Substitutions in a nanobody directed at the UPF0102 protein lpg2994

The target was the UPF0102 protein lpg2994, from Pseudomonadota.

Target sequence: MTQEKGKFAEQLALNYLKENGLALVMQNYHCRLGEIDLIMREGSYLVFVEVRSRSNMNFGGGLASITYEKKQKIIKATSHYMIKYRIQDKFPIRFDVISIDGKSNKITWLKNAFDAGC

Starting nanobody, numbered sequentially rather than by an antibody scheme: EVQLVESGGGLVQPGGSLRLSCAASGFSKYDIENIGWVRRAPGKGEELVARTNTLFGSTSYADSVKGRFTISADISKNTAYLQMNSLRVEDTAVYYCAKIDVIGSPENYYLAYWGQGTLVTVSS

This is the structural model for those sequences.
């Protein structure tokens, strides 16, 4: 079970993305290699979303950047997801970050926050 | 807000066919890709008879309707369909379309919204 704050932040992010016209594919995909918070559709894109809040993050640098290690886990989980469901070449993919201020609940949506090939 | 409205139910003889429609409004156009059809019959609980699984490359059907029912969707019309062929008395039920939200895996889902239902009666 995810922490109550993380679960609340994910619901805020999901509602925000739905209000912006995205459709939910799956929440909380998990595999041995990592996890994906939200999988969404926007246009033709399959969008893999990492949700962060101030209370869940180390704020040692600028706007809540994702560590290299976390990016690798997300990329590996995404690859696992696409192979498992046989969709590797069906959709262009994108990695987004939703950052939520734990005090104000203000949402920052960073589209194309990183690439799988980088 | 998502609203789902079913239509196309009615009285039909065994062996007959009906096509149910589920019109959706107030949502992202891609939400229609995650619709299921659920039925409630007297003396039975809910049964998910068909669901679209577009992003997972297949649809799925309950064993009780395989080969007889076909689910489809027309994204441009925000409408899902259930084609029911070779109907049997046992198919008599109220049929609902529902938005399916998935957590972790396709088997772990919940029904986020329901329509009002449409009655299908199969009898002589």

All structures and binding outcomes described here were computed predictions, and none was measured in an experiment.

The first design carried D101E in the binder's CDR3, where the aspartate formed a salt bridge with target K18 and lay against target L24. Predicted binding was stronger, and this design became the parent sequence. The glutamate kept the same partners. Its extra methylene group probably let the carboxylate meet the lysine in a more comfortable geometry.

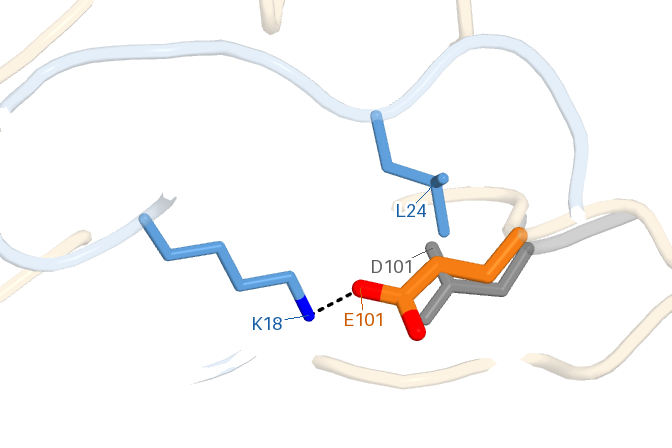
D101E beside target K18 and L24, with the old side chain in gray, the new one in orange and target residues in blue. Dashes in these pictures mark polar contacts in a single prediction; the discussion ignores those that don't recur across predictions.

G104Y changed a CDR3 glycine whose backbone was hydrogen bonded to the backbone of target Q27. Predicted affinity fell sharply, and the nanobody could no longer be placed reliably on the target. Backbone pairing brings two chains very close, so there was probably no room for an aromatic ring, or else the loop needed the flexibility of glycine. G104 was retained.

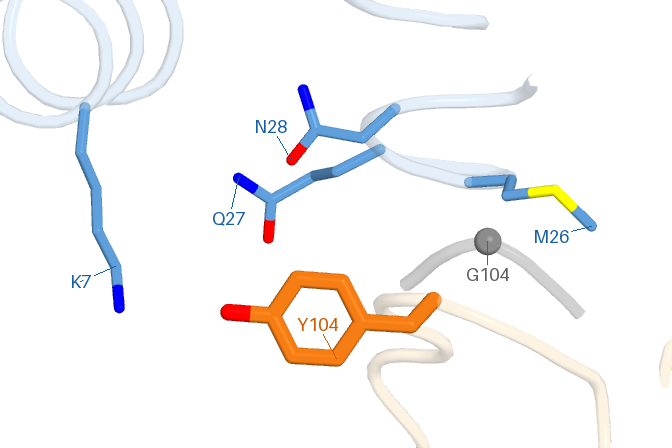
G104Y, overlaid on the parent's pose, with target K7, M26, Q27 and N28.

Y110T replaced a CDR3 tyrosine that had no persistent contact with the target. The modelled interaction was essentially unchanged, and the parent sequence stayed as it was. Threonine found no lasting partner either, which suggested that the ring contributed little in this background.

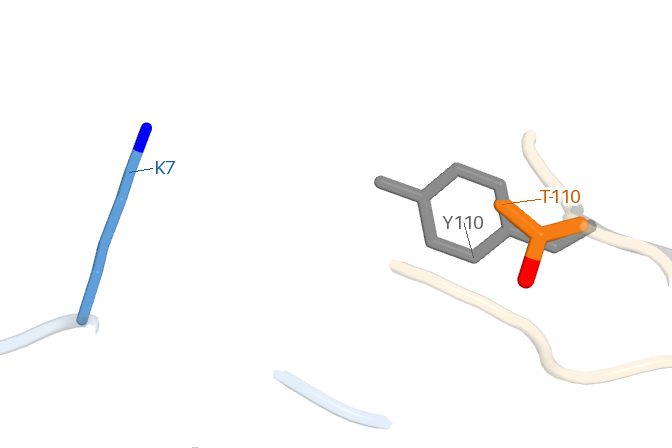
Y110T, shown with target K7.

In CDR2, F56D replaced a phenylalanine nestled against target M26, Y81 and Y85. This design was predicted to bind far worse and was set aside. No dependable binding mode emerged. The methionine and tyrosines offered a largely nonpolar surface, where a small charged group would be expected to lose the ring's packing and to pay heavily for shedding its water.

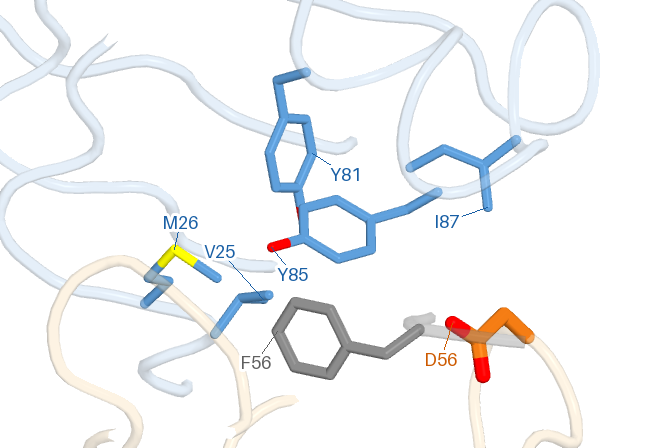
F56D, overlaid on the parent's pose, with target V25, M26, Y81, Y85 and I87.

S28L/S105L exchanged two binder serines for leucine. S28, in CDR1, hydrogen bonded to the backbone of target G21 and rested against target G21, L22 and A23, while S105, in CDR3, only grazed target M26 and Y85. Predicted binding was much weaker, so both serines stayed. The modelled complex was too uncertain to read. Either leucine might have crowded its site, and L28 could not supply a side-chain hydrogen bond, but the two effects could not be separated.

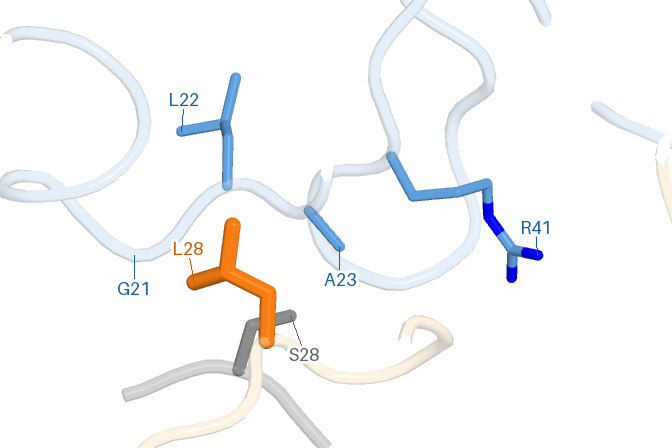
S28L, overlaid on the parent's pose, with target G21, L22, A23 and R41.

S28W/Y113S altered the same serine beside target G21 to A23, together with a CDR3 tyrosine that brushed target K18. The pair was predicted to weaken binding and was not kept. Neither new residue held a stable contact with the target. The large indole thus appeared to give up the serine's hydrogen bond without gaining any packing, although removing the tyrosine may also have mattered.

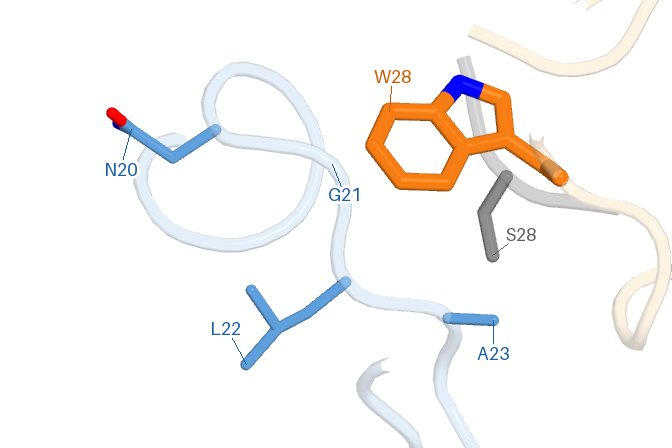
S28W, shown with target N20, G21, L22 and A23.

S28I/Y113L put aliphatic side chains at those two binder positions, replacing the hydroxyl bonded to target G21 and the ring at the edge of target K18. The modelled interaction got weaker, and the parent sequence was retained. The nanobody's placement was uncertain, so no new contacts could be assigned. Loss of the serine hydroxyl was again a plausible cause, though not an isolated one.

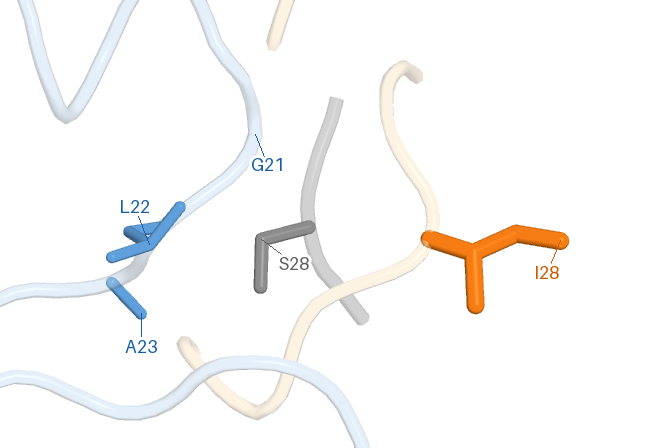
S28I, shown with target G21, L22 and A23.

S28T/E33D/K99M changed three binder residues: the serine next to target G21, a CDR1 glutamate that formed a salt bridge with target R41, and a CDR3 lysine in light contact with target L24. Predicted affinity fell steeply, and the combination was dropped. There was no trustworthy structure to inspect. An added methyl group, a shorter acid and a lost positive charge could each have contributed.

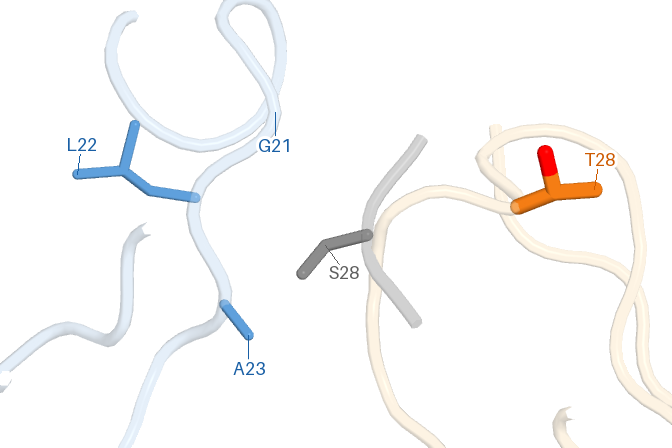
S28T, overlaid on the parent's pose, with target G21, L22 and A23.

E33D/V102L shortened the acid paired with target R41 and enlarged a CDR3 valine, which lay against target M26 and paired through its backbone with that of target Q27. The design was predicted to bind better and became the parent sequence. L102 preserved the valine's contacts, D33 now only just reached R41, and binder L55 gained packing against target L46. A better fit of leucine to the flexible, nonpolar methionine may have outweighed the lost salt bridge, though this design alone could not establish that.

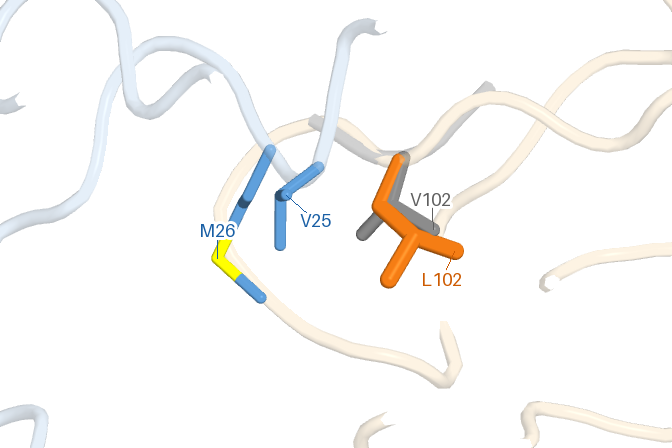
V102L, shown with target V25 and M26.

E107D shortened a CDR3 glutamate that had no regular partner on the target. Predicted binding was about the same, and the substitution was not carried forward. The aspartate was likewise unengaged, and little effect would be expected from a change that preserved charge outside the contact surface.

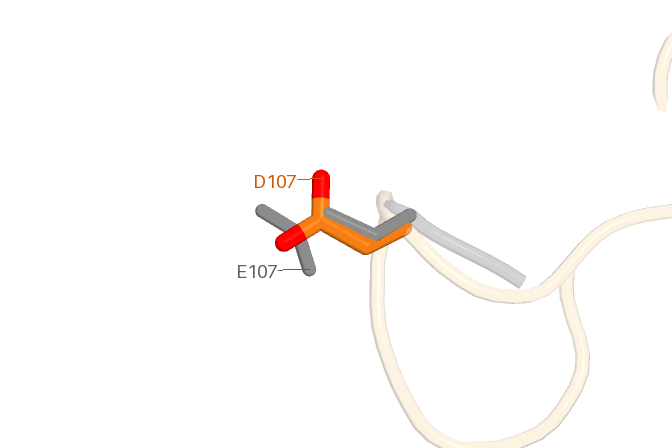
E107D, with no target residue near enough to be drawn.

Y30P/P106L/Y113W involved both CDR1 and CDR3. Binder Y30 lay against target R41 and G43 and hydrogen bonded to the G43 backbone, binder P106 rested on target Y85, and binder Y113 skimmed target K18. The modelled interaction got much weaker, leaving the parent sequence in place. No reliable arrangement of the complex was found. Because proline restricts the backbone, adding it to one loop and removing it from another may have reshaped both, but no single substitution could be blamed.

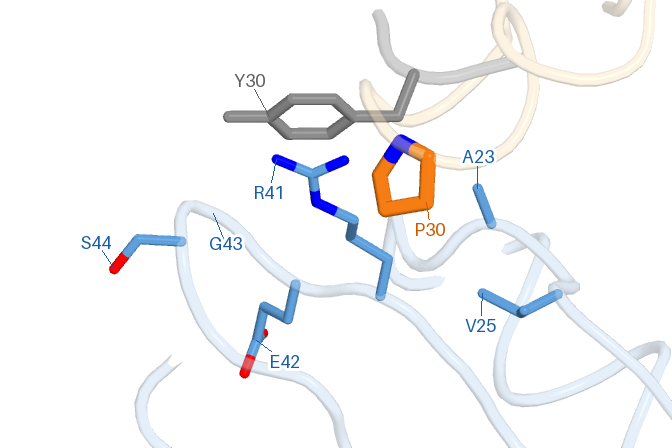
Y30P, overlaid on the parent's pose, with target A23, V25, R41, E42, G43 and S44.

Y30G/D33Y/L55P changed the binder residues gathered around target R41. Y30 also met target G43, D33 made only marginal contact, and L55, in CDR2, also packed against target V25, L46 and F91. Together the substitutions were predicted to weaken binding greatly, and none was kept. The binding mode became uncertain. Glycine and proline probably stripped away nonpolar packing and altered the loops, while the bulky tyrosine may have been hard to accommodate.

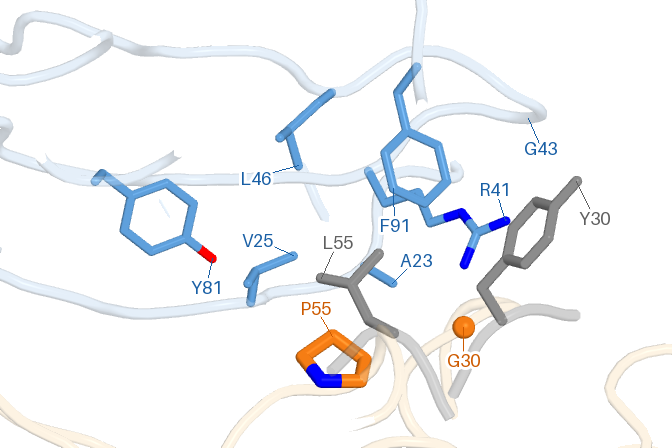
L55P and Y30G, shown with target A23, V25, R41, G43, L46, Y81 and F91.

S28T/L102V/S105D altered the binder serine contacting target G21 and A23, restored valine against target M26, and put an acid where binder S105 lightly touched target M26 and Y85. Predicted binding was far weaker, and the parent sequence stood. T28 still met A23 but lacked the hydrogen bond to G21, V102 kept its packing and backbone pairing, and D105 grazed only M26. Binder L55 also lost its contact with target L46. The missing hydrogen bond, the smaller side chain at 102 and a charge beside a nonpolar patch were all possible costs.

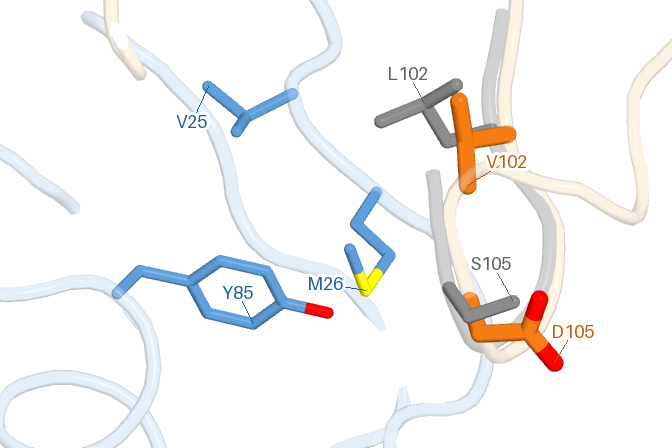
L102V and S105D, shown with target V25, M26 and Y85.

D33E returned glutamate to the binder position where aspartate scarcely reached target R41. Predicted affinity rose, and this design became the parent sequence. The salt bridge reappeared, presumably because the longer side chain could span the gap to the arginine. The design differed from the D101E parent only by V102L, so the earlier gain from E33D/V102L could now be credited to the leucine.

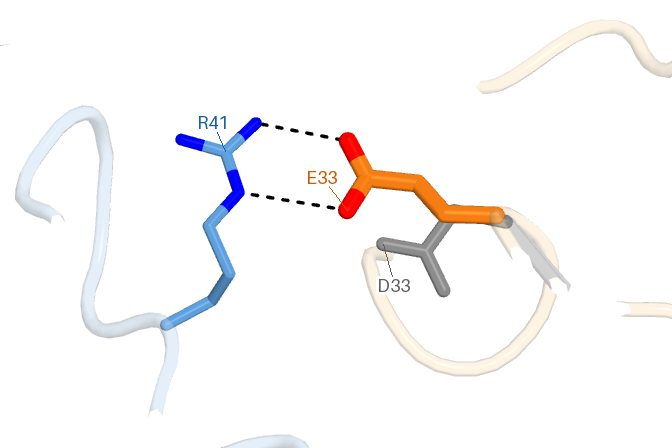
D33E, shown with target R41.

S28T/L102P changed binder S28, which in this parent simply rested on target A23, and the leucine that covered target M26 and paired with the backbone of target Q27. The design was predicted to bind much worse and was discarded. It had no well-defined position on the target. Proline lacks an amide hydrogen and fits poorly in paired strands, so disruption of the pairing with Q27 was a likely cause, although a contribution from S28T could not be excluded.

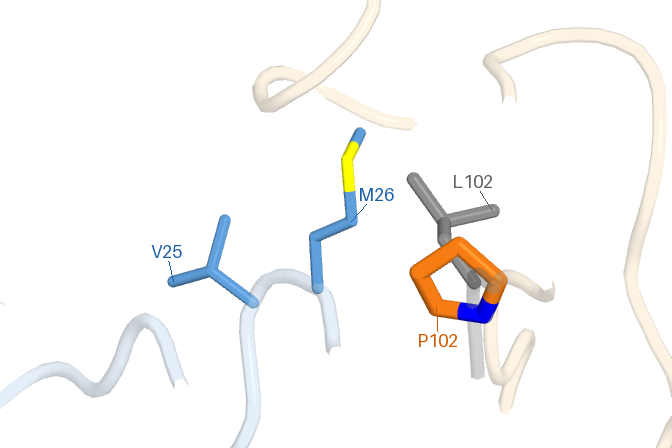
L102P, overlaid on the parent's pose, with target V25 and M26.

Y30S/T52I/L111F replaced the binder tyrosine that lay against target R41 and G43 and hydrogen bonded to the latter, along with residues in CDR2 and CDR3 that had no sustained target contact. The combination was predicted to strengthen binding and was adopted. S30 still touched R41 but no longer engaged G43, neither I52 nor F111 acquired a steady partner, and binder L55 lost its packing on R41. These contacts did not explain the gain. An indirect effect on loop shape was possible, but could not be assigned to any one substitution.

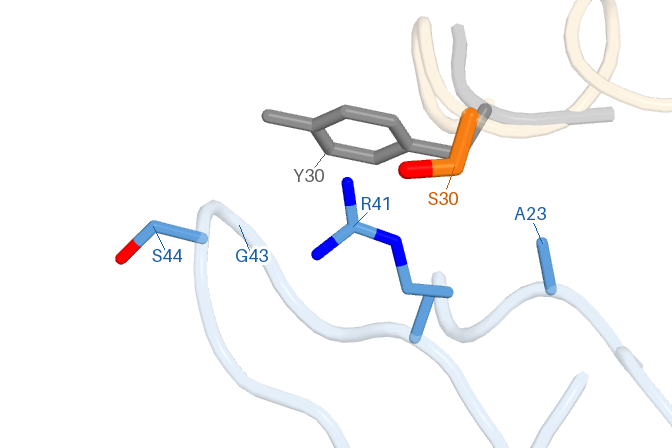
Y30S, shown with target A23, R41, G43 and S44.

That design ranked highest in the series. It differed from the starting nanobody by Y30S/T52I/D101E/V102L/L111F, its predicted binding was far stronger, and its interface was modelled with confidence.

Final sequence: EVQLVESGGGLVQPGGSLRLSCAASGFSKSDIENIGWVRRAPGKGEELVARINTLFGSTSYADSVKGRFTISADISKNTAYLQMNSLRVEDTAVYYCAKIELIGSPENYYFAYWGQGTLVTVSS

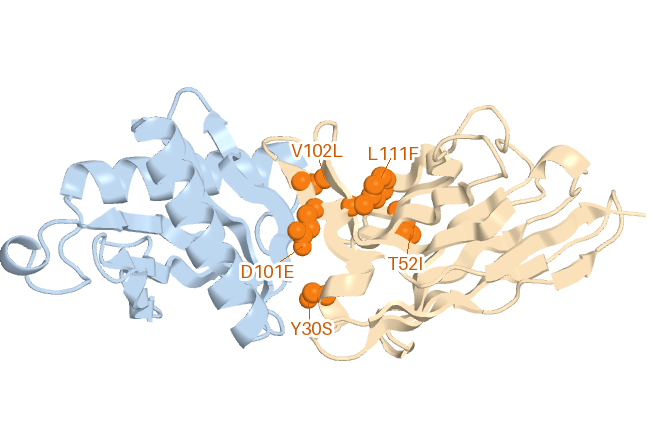
The whole final complex, with the target in pale blue, the binder in pale orange and side chains that differ from the start as orange spheres.

The predictions favored a binder whose CDR3 lay along the target strand from L24 to Q27, with the backbones of binder L102 and G104 bonded to that of target Q27. Leucine was preferred to valine against target M26, and glycine was strongly preferred to tyrosine at binder position 104. In the final model, binder K99 also hydrogen bonded to the backbone of target L24, and binder I103 and Y110 contacted target Q27, although Y110 had been replaceable earlier. At binder positions 33 and 101, glutamate was favored over aspartate for pairing with target R41 and K18, respectively. Nonpolar packing completed the interface, with the binder's aromatic F56 against target M26, Y81 and Y85, its L55 against target V25 and F91, and its P106 on target Y85.

The clearest things to avoid, according to the predictions, were an acid at binder position 56 and a bulky ring at 104. Designs that replaced binder S28 or S105, or introduced proline at 30, 55 or 102, were also predicted to bind worse, though always in company with other substitutions. A small serine could serve at binder position 30, beside target R41, in a design that kept the backbone pairing, the long acidic side chains and the nonpolar patch.